The target is a DUF7882 domain-containing protein from Rathayibacter, possibly a single domain of it: MIFGAWRRRIVFDDRTLTHLRVALRTRMERGASFRLTWSTAGDGGYRSQAILVHPGSVLEYRFDGHHADLLNRAWLRELLGPTLSRDMVLTAEPV

The starting binder is a nanobody, numbered sequentially along its chain: EVQLLESGGGLVQPGGSLRLSCAASGRTNNILFEAWFRQAPGKERELVSEIFAGEYIYYADSVKGRFTISRDNSKNTLYLQMNSLKPEDTAVYYCNADLFYSDDQPDYWGQGTLVTVSS

Computed backbone of the complex, before any changes:
């Protein structure tokens, strides 16, 4: 995923990126502004990272392979959440 | 508070075509997920196709290239265009919808429409 005017590269696997594309676009089309937060592994533990997303944010989605897999409805419900204003927290895909 | 009504089923010859419709009524503005399922006699209900947020489309391998899912937002109607029909497509077809911001119920089902593919 490429984000913002400085074209920051944020790497997710294709399945995660497929679900994020759906969730981010859905909130942005509804006029939401929110943080997307995720964790990355680093020395001594995990680091939390965040970006501010709003309807005018520039996002490009780049996939390494095919992404015609079935979407996880429970995962999308978690990402989209009960309101448009809460943070979007990326967690592991639920079973 | 959402009601789904399927139509367009019937008897058709192998190689024929049908278009199924699913009209949604009630509080439909939060529907993000829509799907067609089918259940053949003596078998479990299976996913045929789904569409998420009007854009992300999935087809089961058994129908890929023959079936097309689509939506008319002005009519709140989901379609399934079924081409090159085979006897193994014989089933009751169900419409399914899932809401984004539901307090009461996560999803809704229609009553089904029968498709019979036979000589």
């Amino acid at each position: 995923m490429i984000f913002g005017a400085w074209r920051r590269r944020i790497v997710f696997d294709d399945r995660t990126l497929t679900h994020l594309r759906v969730a981010l676009r859905t909130r942005m089309e509804r006029g939401a502004s929110f943080r997307l937060t995720w964790s990355t592994a680093g020395d001594g533990g995990y680091r939390s990272q965040a970006i501010l997303v709003h309807p005018g944010s520039v996002l490009e989605y780049r996939f390494d392979g095919h992404h015609a897999d079935l979407l996880n409805r429970a995962w999308l419900r978690e990402l989209l959440g009960p309101t448009l204003s809460r943070d979007m927290v990326l967690t592991a895909e639920p079973v | 508070e959402v009601q789904l009504l399927e139509s367009g089923g019937g008897l058709v010859q192998p190689g024929g075509s049908l278009r199924l419709s699913c009209a949604a009524s009630g509080r439909t503005n939060n529907i993000l997920f829509e799907a067609w399922f089918r259940q053949a006699p003596g078998k479990e209900r299976e996913l045929v196709s789904e569409i998420f947020a009007g854009e992300y489309i999935y087809y089961a391998d058994s129908v890929k290239g023959r079936f097309t899912i689509s939506r008319d937002n002005s009519k709140n109607t989901l379609y399934l265009q079924m081409n090159s029909l085979k006897p193994e497509d014989t089933a009751v077809y169900y419409c399914n919808a899932d809401l984004f911001y539901s307090d009461d119920q996560p999803d809704y089902w229609g009553q089904g429409t029968l498709v019979t593919v036979s000589s």

Nothing here was measured; every structure and outcome is a computed prediction.

## Design 1

Here was the takeaway for F33G/Y56W/L99I/F100L: predicted binding deteriorated. No reliable pose emerged. In the starting design, the first incumbent, F33 rested on target R73, Y56 hydrogen-bonded to target R21 and R25, and F100 covered target L80 and L84. Glycine removed a ring and tryptophan a hydroxyl, but no single change could be blamed.

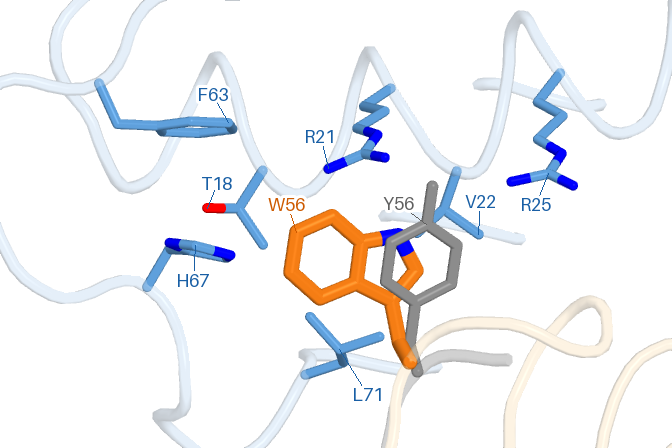
Y56W near target R21, V22 and R25, with the old side chain gray, the new one orange and target residues blue. Throughout, dashed lines are the polar contacts of just the one model drawn; the description keeps to bonds found in a majority of the models.

## Design 2

The predicted effect of Y58L/L99F/F100T/D107A on binding was detrimental. Y58 had leaned on target L70, and D107 had formed a salt bridge with target R73. Alanine cannot pair charges, and threonine offers less nonpolar surface than F100, but the pose was too uncertain to test either explanation.

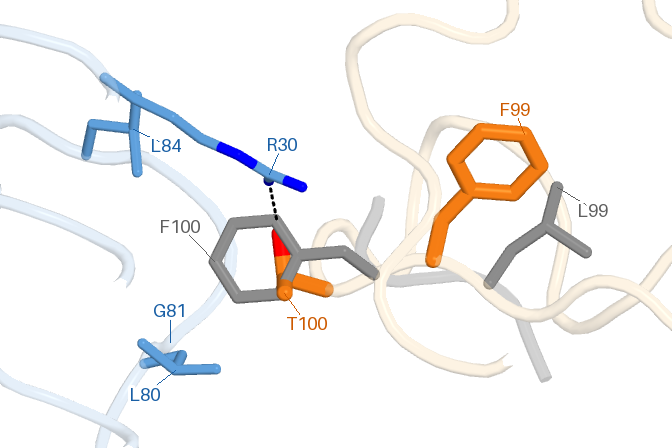
F100T and L99F near target R30, L80 and L84.

## Design 3

Our model suggested that L32I did not appreciably affect recognition of the target. In CDR1, leucine had grazed target T26, R30 and L80, while isoleucine settled against T26. Elsewhere, binder E55 gained a salt bridge to target R21 and Y56 lost its hydrogen bond to target R25. The shifts apparently balanced, and the incumbent stayed.

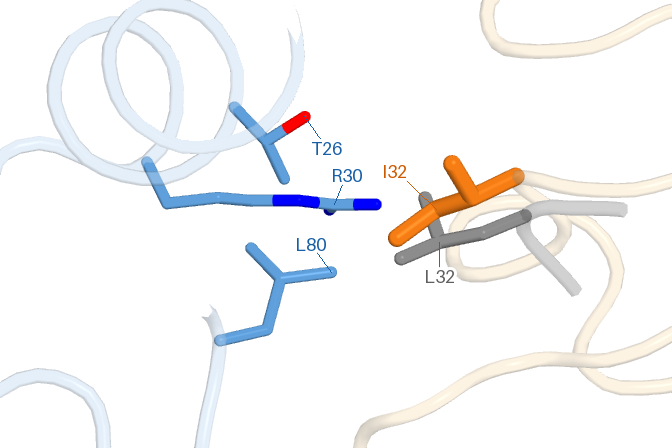
L32I beside target T26, R30 and L80.

## Design 4

In terms of predicted binding, Y58F/N96W/F100W/Y101Q made the binder inferior to the incumbent. In CDR3, N96 had hydrogen-bonded to target R73, and Y101 had lain along the target loop from G81 to L84. Crowding at 96 or losing that ring might have hurt, though no dependable pose showed it.

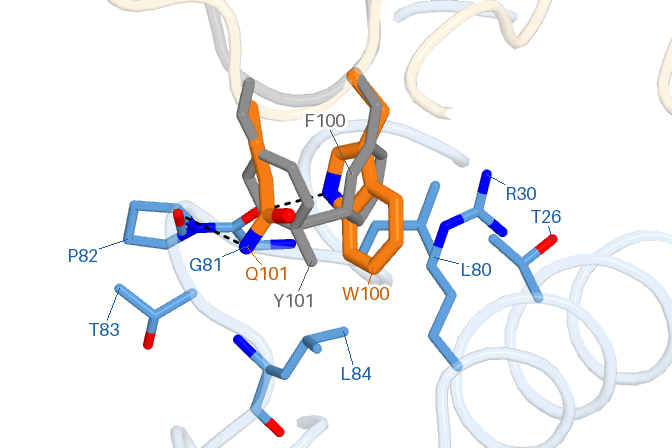
F100W and Y101Q near target L80 through L84.

## Design 5

For F33E/F52I/Y56T/D107W, the takeaway was that predicted binding deteriorated sharply. The binder could not be placed confidently. F52, in CDR2, had nestled among target V22, L71, L76 and L80. Replacing it along with F33 and Y56 stripped much aromatic surface, while tryptophan at 107 could not supply a salt bridge to target R73.

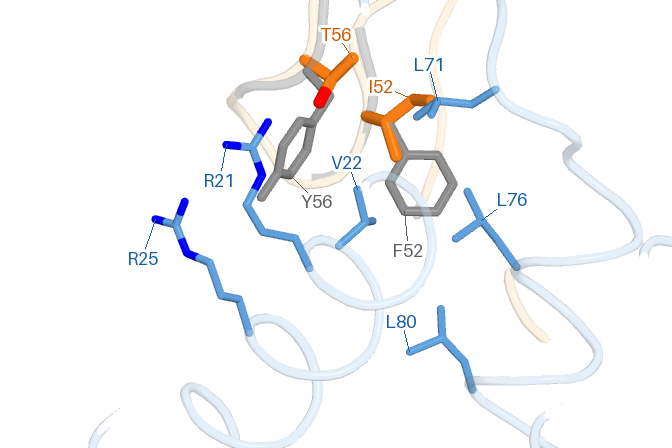
F52I and Y56T, laid onto the earlier design's pose, near target R21, V22, L71 and L76.

## Design 6

The computed effect of F33G/F100N/Y101F on binding was strongly detrimental, and the pose was unresolved. Position 101 kept a ring, but glycine left nothing to rest on target R73, and polar asparagine seemed a poor partner for target L80 and L84.

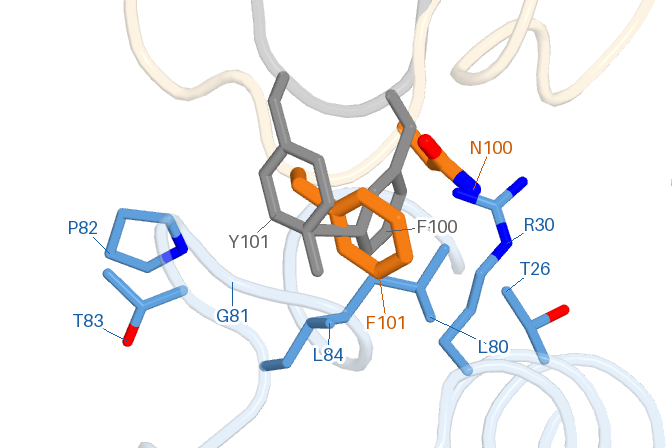
Y101F and F100N near target L80, P82 and L84.

## Design 7

Our model suggested that N30W/F33Y/Y58I hindered recognition of the target. Binder N30 had only brushed target R30, while F33 and Y58 had met target R73 and L70. The changes added bulk to CDR1 and removed a ring from CDR2; without a trustworthy pose, the cause remained unclear.

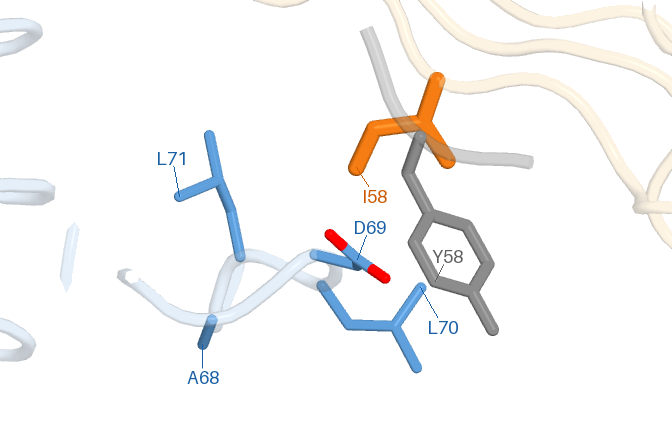
Y58I beside target A68 through L71.

## Design 8

As modelled, E55F/Y58S/L99G left the binder on par with the incumbent. Position 55 traded a salt bridge with target R25 for packing against it and V22, a reminder that arginine also has a nonpolar stem. S58 still touched target L70, and E50 gained a hydrogen bond to the target's L71 backbone. G99 lacked the backbone hydrogen bond L99 had made to target R77. None of these changes was retained.

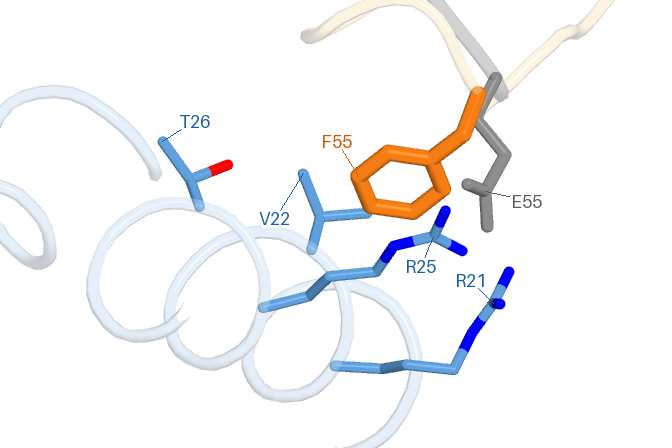
E55F beside target R21, V22 and R25.

## Design 9

The takeaway for Y56G/D98G/L99K was weaker predicted binding, with no credible pose. Glycines erased the side chains of Y56, which had engaged target R21, V22 and R25, and D98, which had formed salt bridges with target R73 and R77. Lysine added positive charge near those same arginines, plausibly compounding the loss.

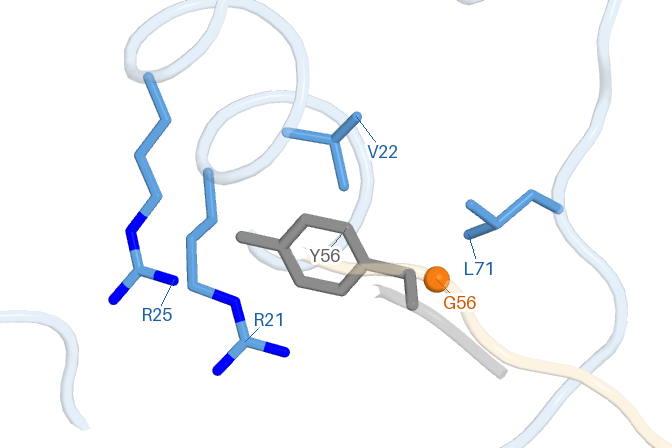
Y56G near target R21, V22, R25 and L71.

## Design 10

The predicted effect of F100L on binding was neutral. Phenylalanine had contacted target L80 and L84; leucine met R73, L76 and L80, while neighboring Y101 slipped off target P82 and T83. A ring thus seemed dispensable at 100, and this change alone was unlikely to explain design 1. The incumbent stood.

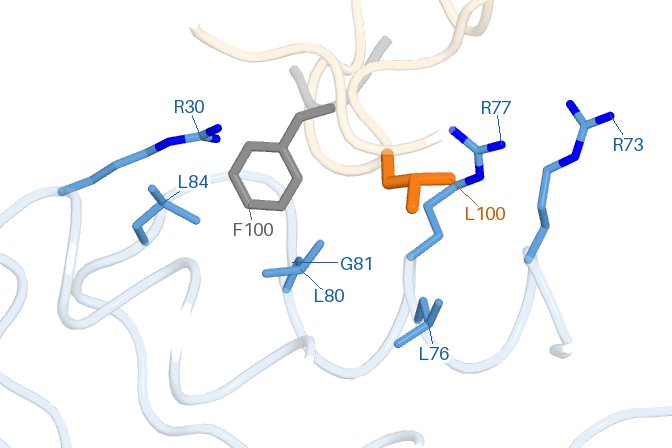
F100L among target R73, L76, L80 and L84.

## Design 11

Our model suggested that F33I/F100S/P106I impaired recognition of the target. P106 had scarcely reached target R77, so the lost rings at 33 and 100 were likelier causes. Unlike leucine, serine offered little to cover target L80, although the uncertain pose left this an inference.

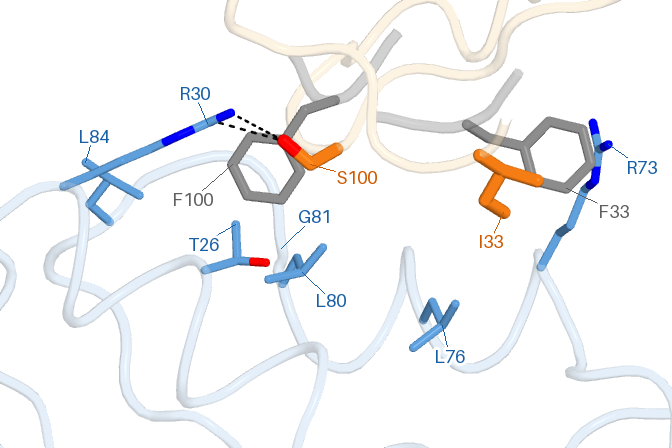
F100S and F33I near target R73, L76, L80 and L84.

## Design 12

In terms of predicted binding, E55F/Y58A/Q105W made the binder superior to the incumbent, which it replaced. F55 exchanged the salt bridge for packing on target R21, V22 and R25, and A58 kept contact with target L70. W105 lay against target R77 and L80, where glutamine had made no lasting contact.

Binder E50 and Y56 also gained hydrogen bonds to the target backbone at L71 and D69, respectively, though Y56 lost its bond to R25. A smaller residue at 58 may have let CDR2 sit closer, but the changes shared the credit.

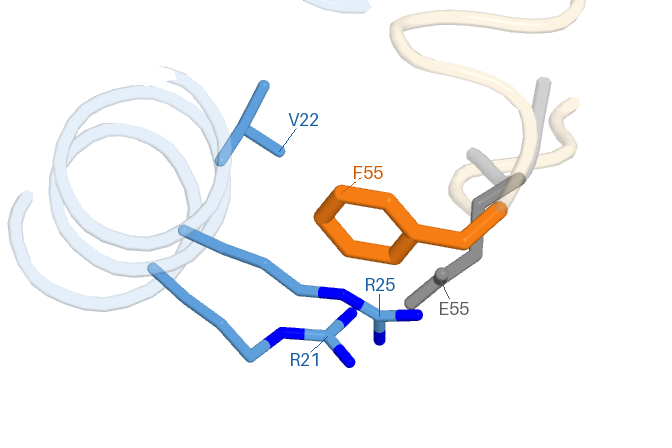
E55F beside target R21, V22 and R25.

## Design 13

For E50D/S102R/D107V, the takeaway was a steep fall in predicted binding. E50 had packed against target L70 and hydrogen-bonded to the L71 backbone; the shorter aspartate only skimmed L70. R102 hardly reached target P82, and position 107 swapped a faint contact with target R73 for one with R77. The CDR3 changes also removed negative charge and added positive charge near an arginine-rich surface.

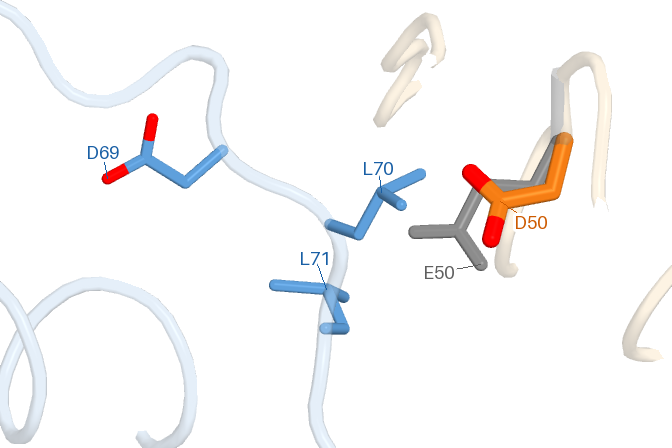
E50D beside target D69, L70 and L71.

## Design 14

The computed effect of A58S on binding was strongly detrimental. Both residues packed against target L70, so the contacts did not explain the drop. Burying a hydroxyl against leucine might be costly, although design 8 had accommodated serine alongside other changes.

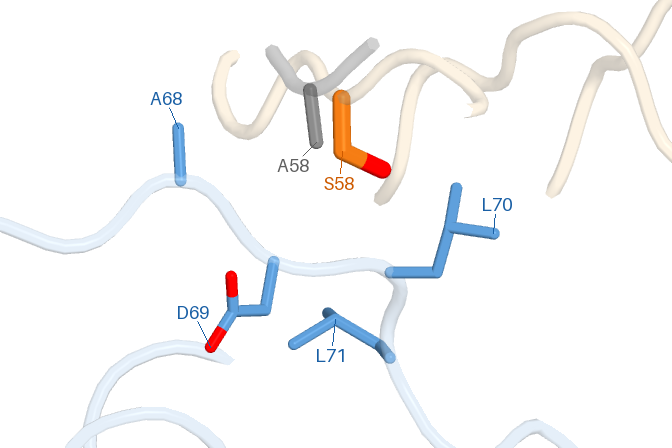
A58S beside target A68 through L71.

## Design 15

Our model suggested that E50R/D103Y/D104F severely hindered recognition of the target. No convincing pose remained. Arginine reversed the charge at 50 and could not accept the hydrogen bond from the target's L71 backbone as glutamate could. The aromatics replaced CDR3 acids that had lightly touched target R77, perhaps weakening electrostatic attraction.

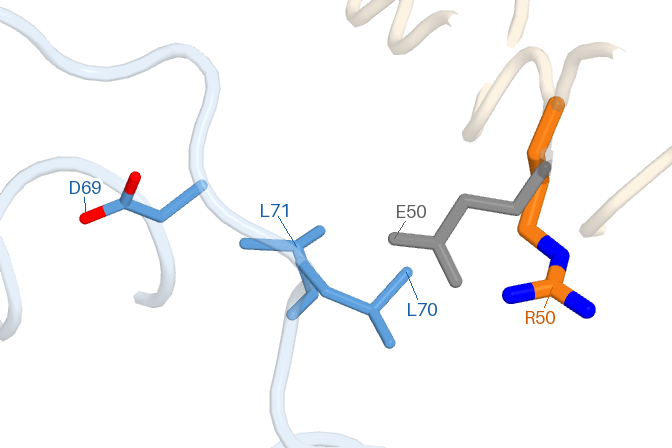
E50R near target D69, L70 and L71.

## Design 16

By itself, E50D made the binder inferior to the incumbent in predicted binding. Aspartate kept the charge but lost the hydrogen bond to target L71 and most contact with L70, suggesting that reach mattered. The decline was smaller than in design 13, implying that the CDR3 changes there had added to it.

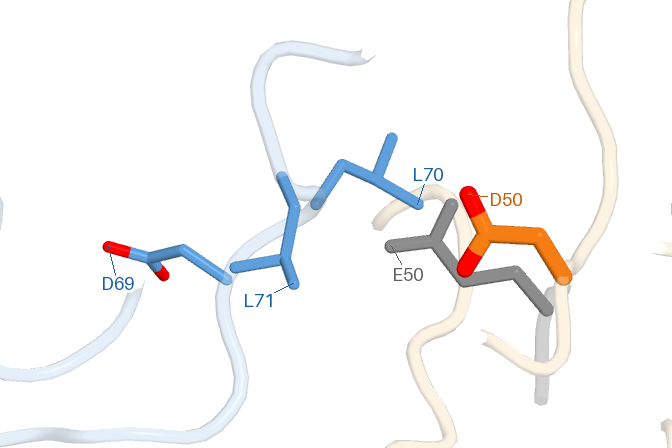
E50D next to target D69, L70 and L71.

## Design 17

Here was the takeaway for A53D: predicted binding improved. Alanine in CDR2 had merely grazed target T26, whereas aspartate formed a salt bridge with target R30, apparently outweighing repulsion from nearby target E29. Binder F52 also gained contact with target T26, while W105 left target L80. This design became the incumbent.

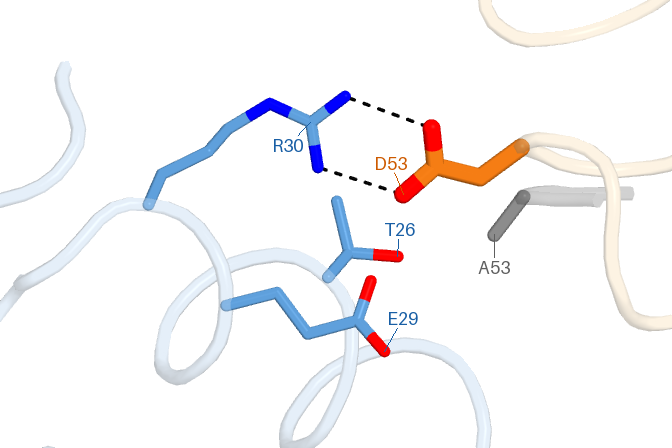
A53D beside target T26, E29 and R30.

## Design 18

The predicted effect of N29D/L32M/F52I/F100L on binding was favorable, and all were carried forward. Flexible M32 packed against target T26 and L80, where leucine had made only glancing contact with T26 and R30. I52 kept target L71 and L76 but released V22, T26 and L80. L100 moved from target L76, R77 and L80 to T26 and R30. Like the asparagine it replaced, binder D29 made no stable contact.

Binder Y101 gained a hydrogen bond to the target's L80 backbone, and framework K64 a salt bridge with target D69. Since F100L alone had been neutral and F52I had appeared in the much weaker design 5, these nonpolar residues probably worked by repacking together.

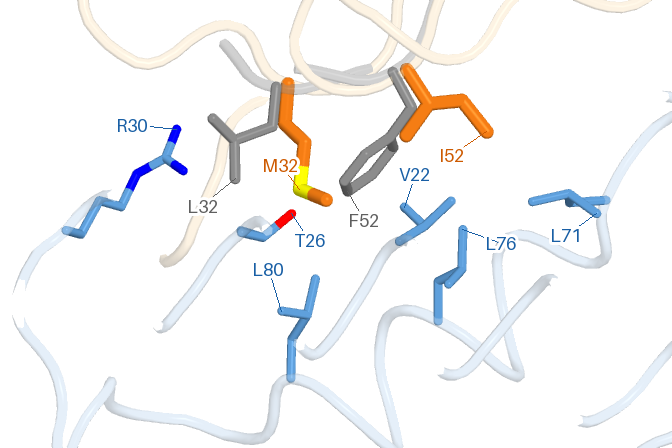
F52I and L32M near target T26, L71, L76 and L80.

## Design 19

Our model suggested that F33Y/F55E/N96P greatly hindered recognition of the target, leaving no reliable pose. F33 had contacted target R73 and L76, and F55 target V22 and R25. Proline could not reproduce the hydrogen bond from N96 to target R73 and might have distorted the base of CDR3. Individual contributions remained unknown.

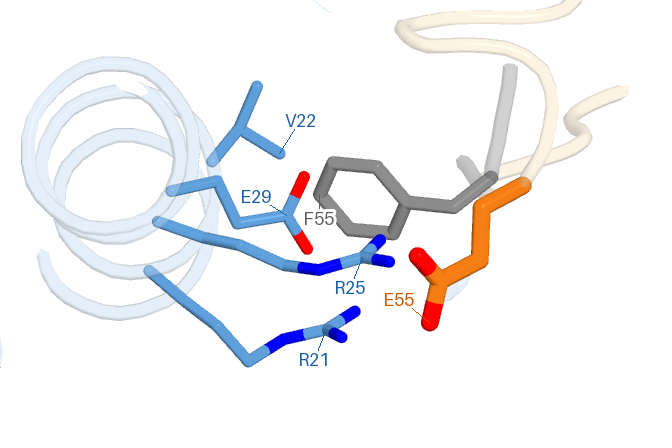
F55E, laid onto the earlier design's pose, near target R21, V22, R25 and E29.

## What the predictions favored

Design 18 was the overall best, with a confidently modelled interface and far better predicted binding than the start. It carried N29D/L32M/F52I/A53D/E55F/Y58A/F100L/Q105W: EVQLLESGGGLVQPGGSLRLSCAASGRTDNIMFEAWFRQAPGKERELVSEIIDGFYIAYADSVKGRFTISRDNSKNTLYLQMNSLKPEDTAVYYCNADLLYSDDWPDYWGQGTLVTVSS

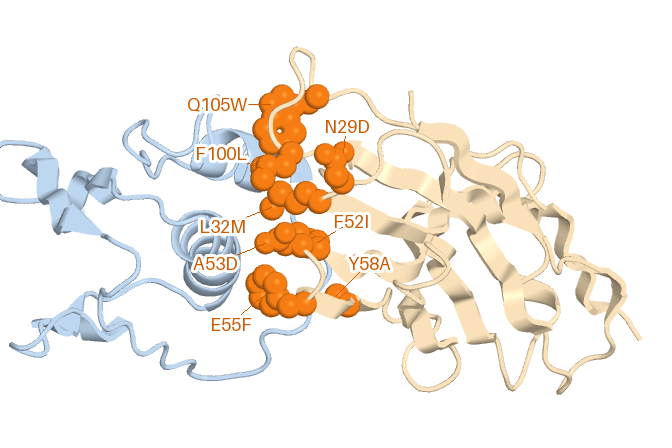
The final complex, with the target pale blue, the binder pale orange and side chains differing from the start as orange spheres.

The predictions favored nonpolar side chains against the target's helices: binder M32, F33 and I52 on target L71, L76 and L80, L100 on T26 and R30, and F55 and Y56 around V22. Binder Y101 covered target L80 through L84. At the target's D69–L71 loop, they favored alanine over serine at 58 and a glutamate at 50 long enough to reach the backbone, with framework L47 and K64 contributing.

The target's arginines suited acidic or polar partners: binder D53 for R30, D98 for R73 and R77, and N96 and D107 for R73. Target R25, however, also accepted aromatic packing.

The clearest changes to avoid were E50D and A58S, each predicted to weaken binding alone. Combinations that replaced F33 or Y56, put small polar residues at 100, or removed CDR3 acids also fared poorly, although none isolated the responsible change.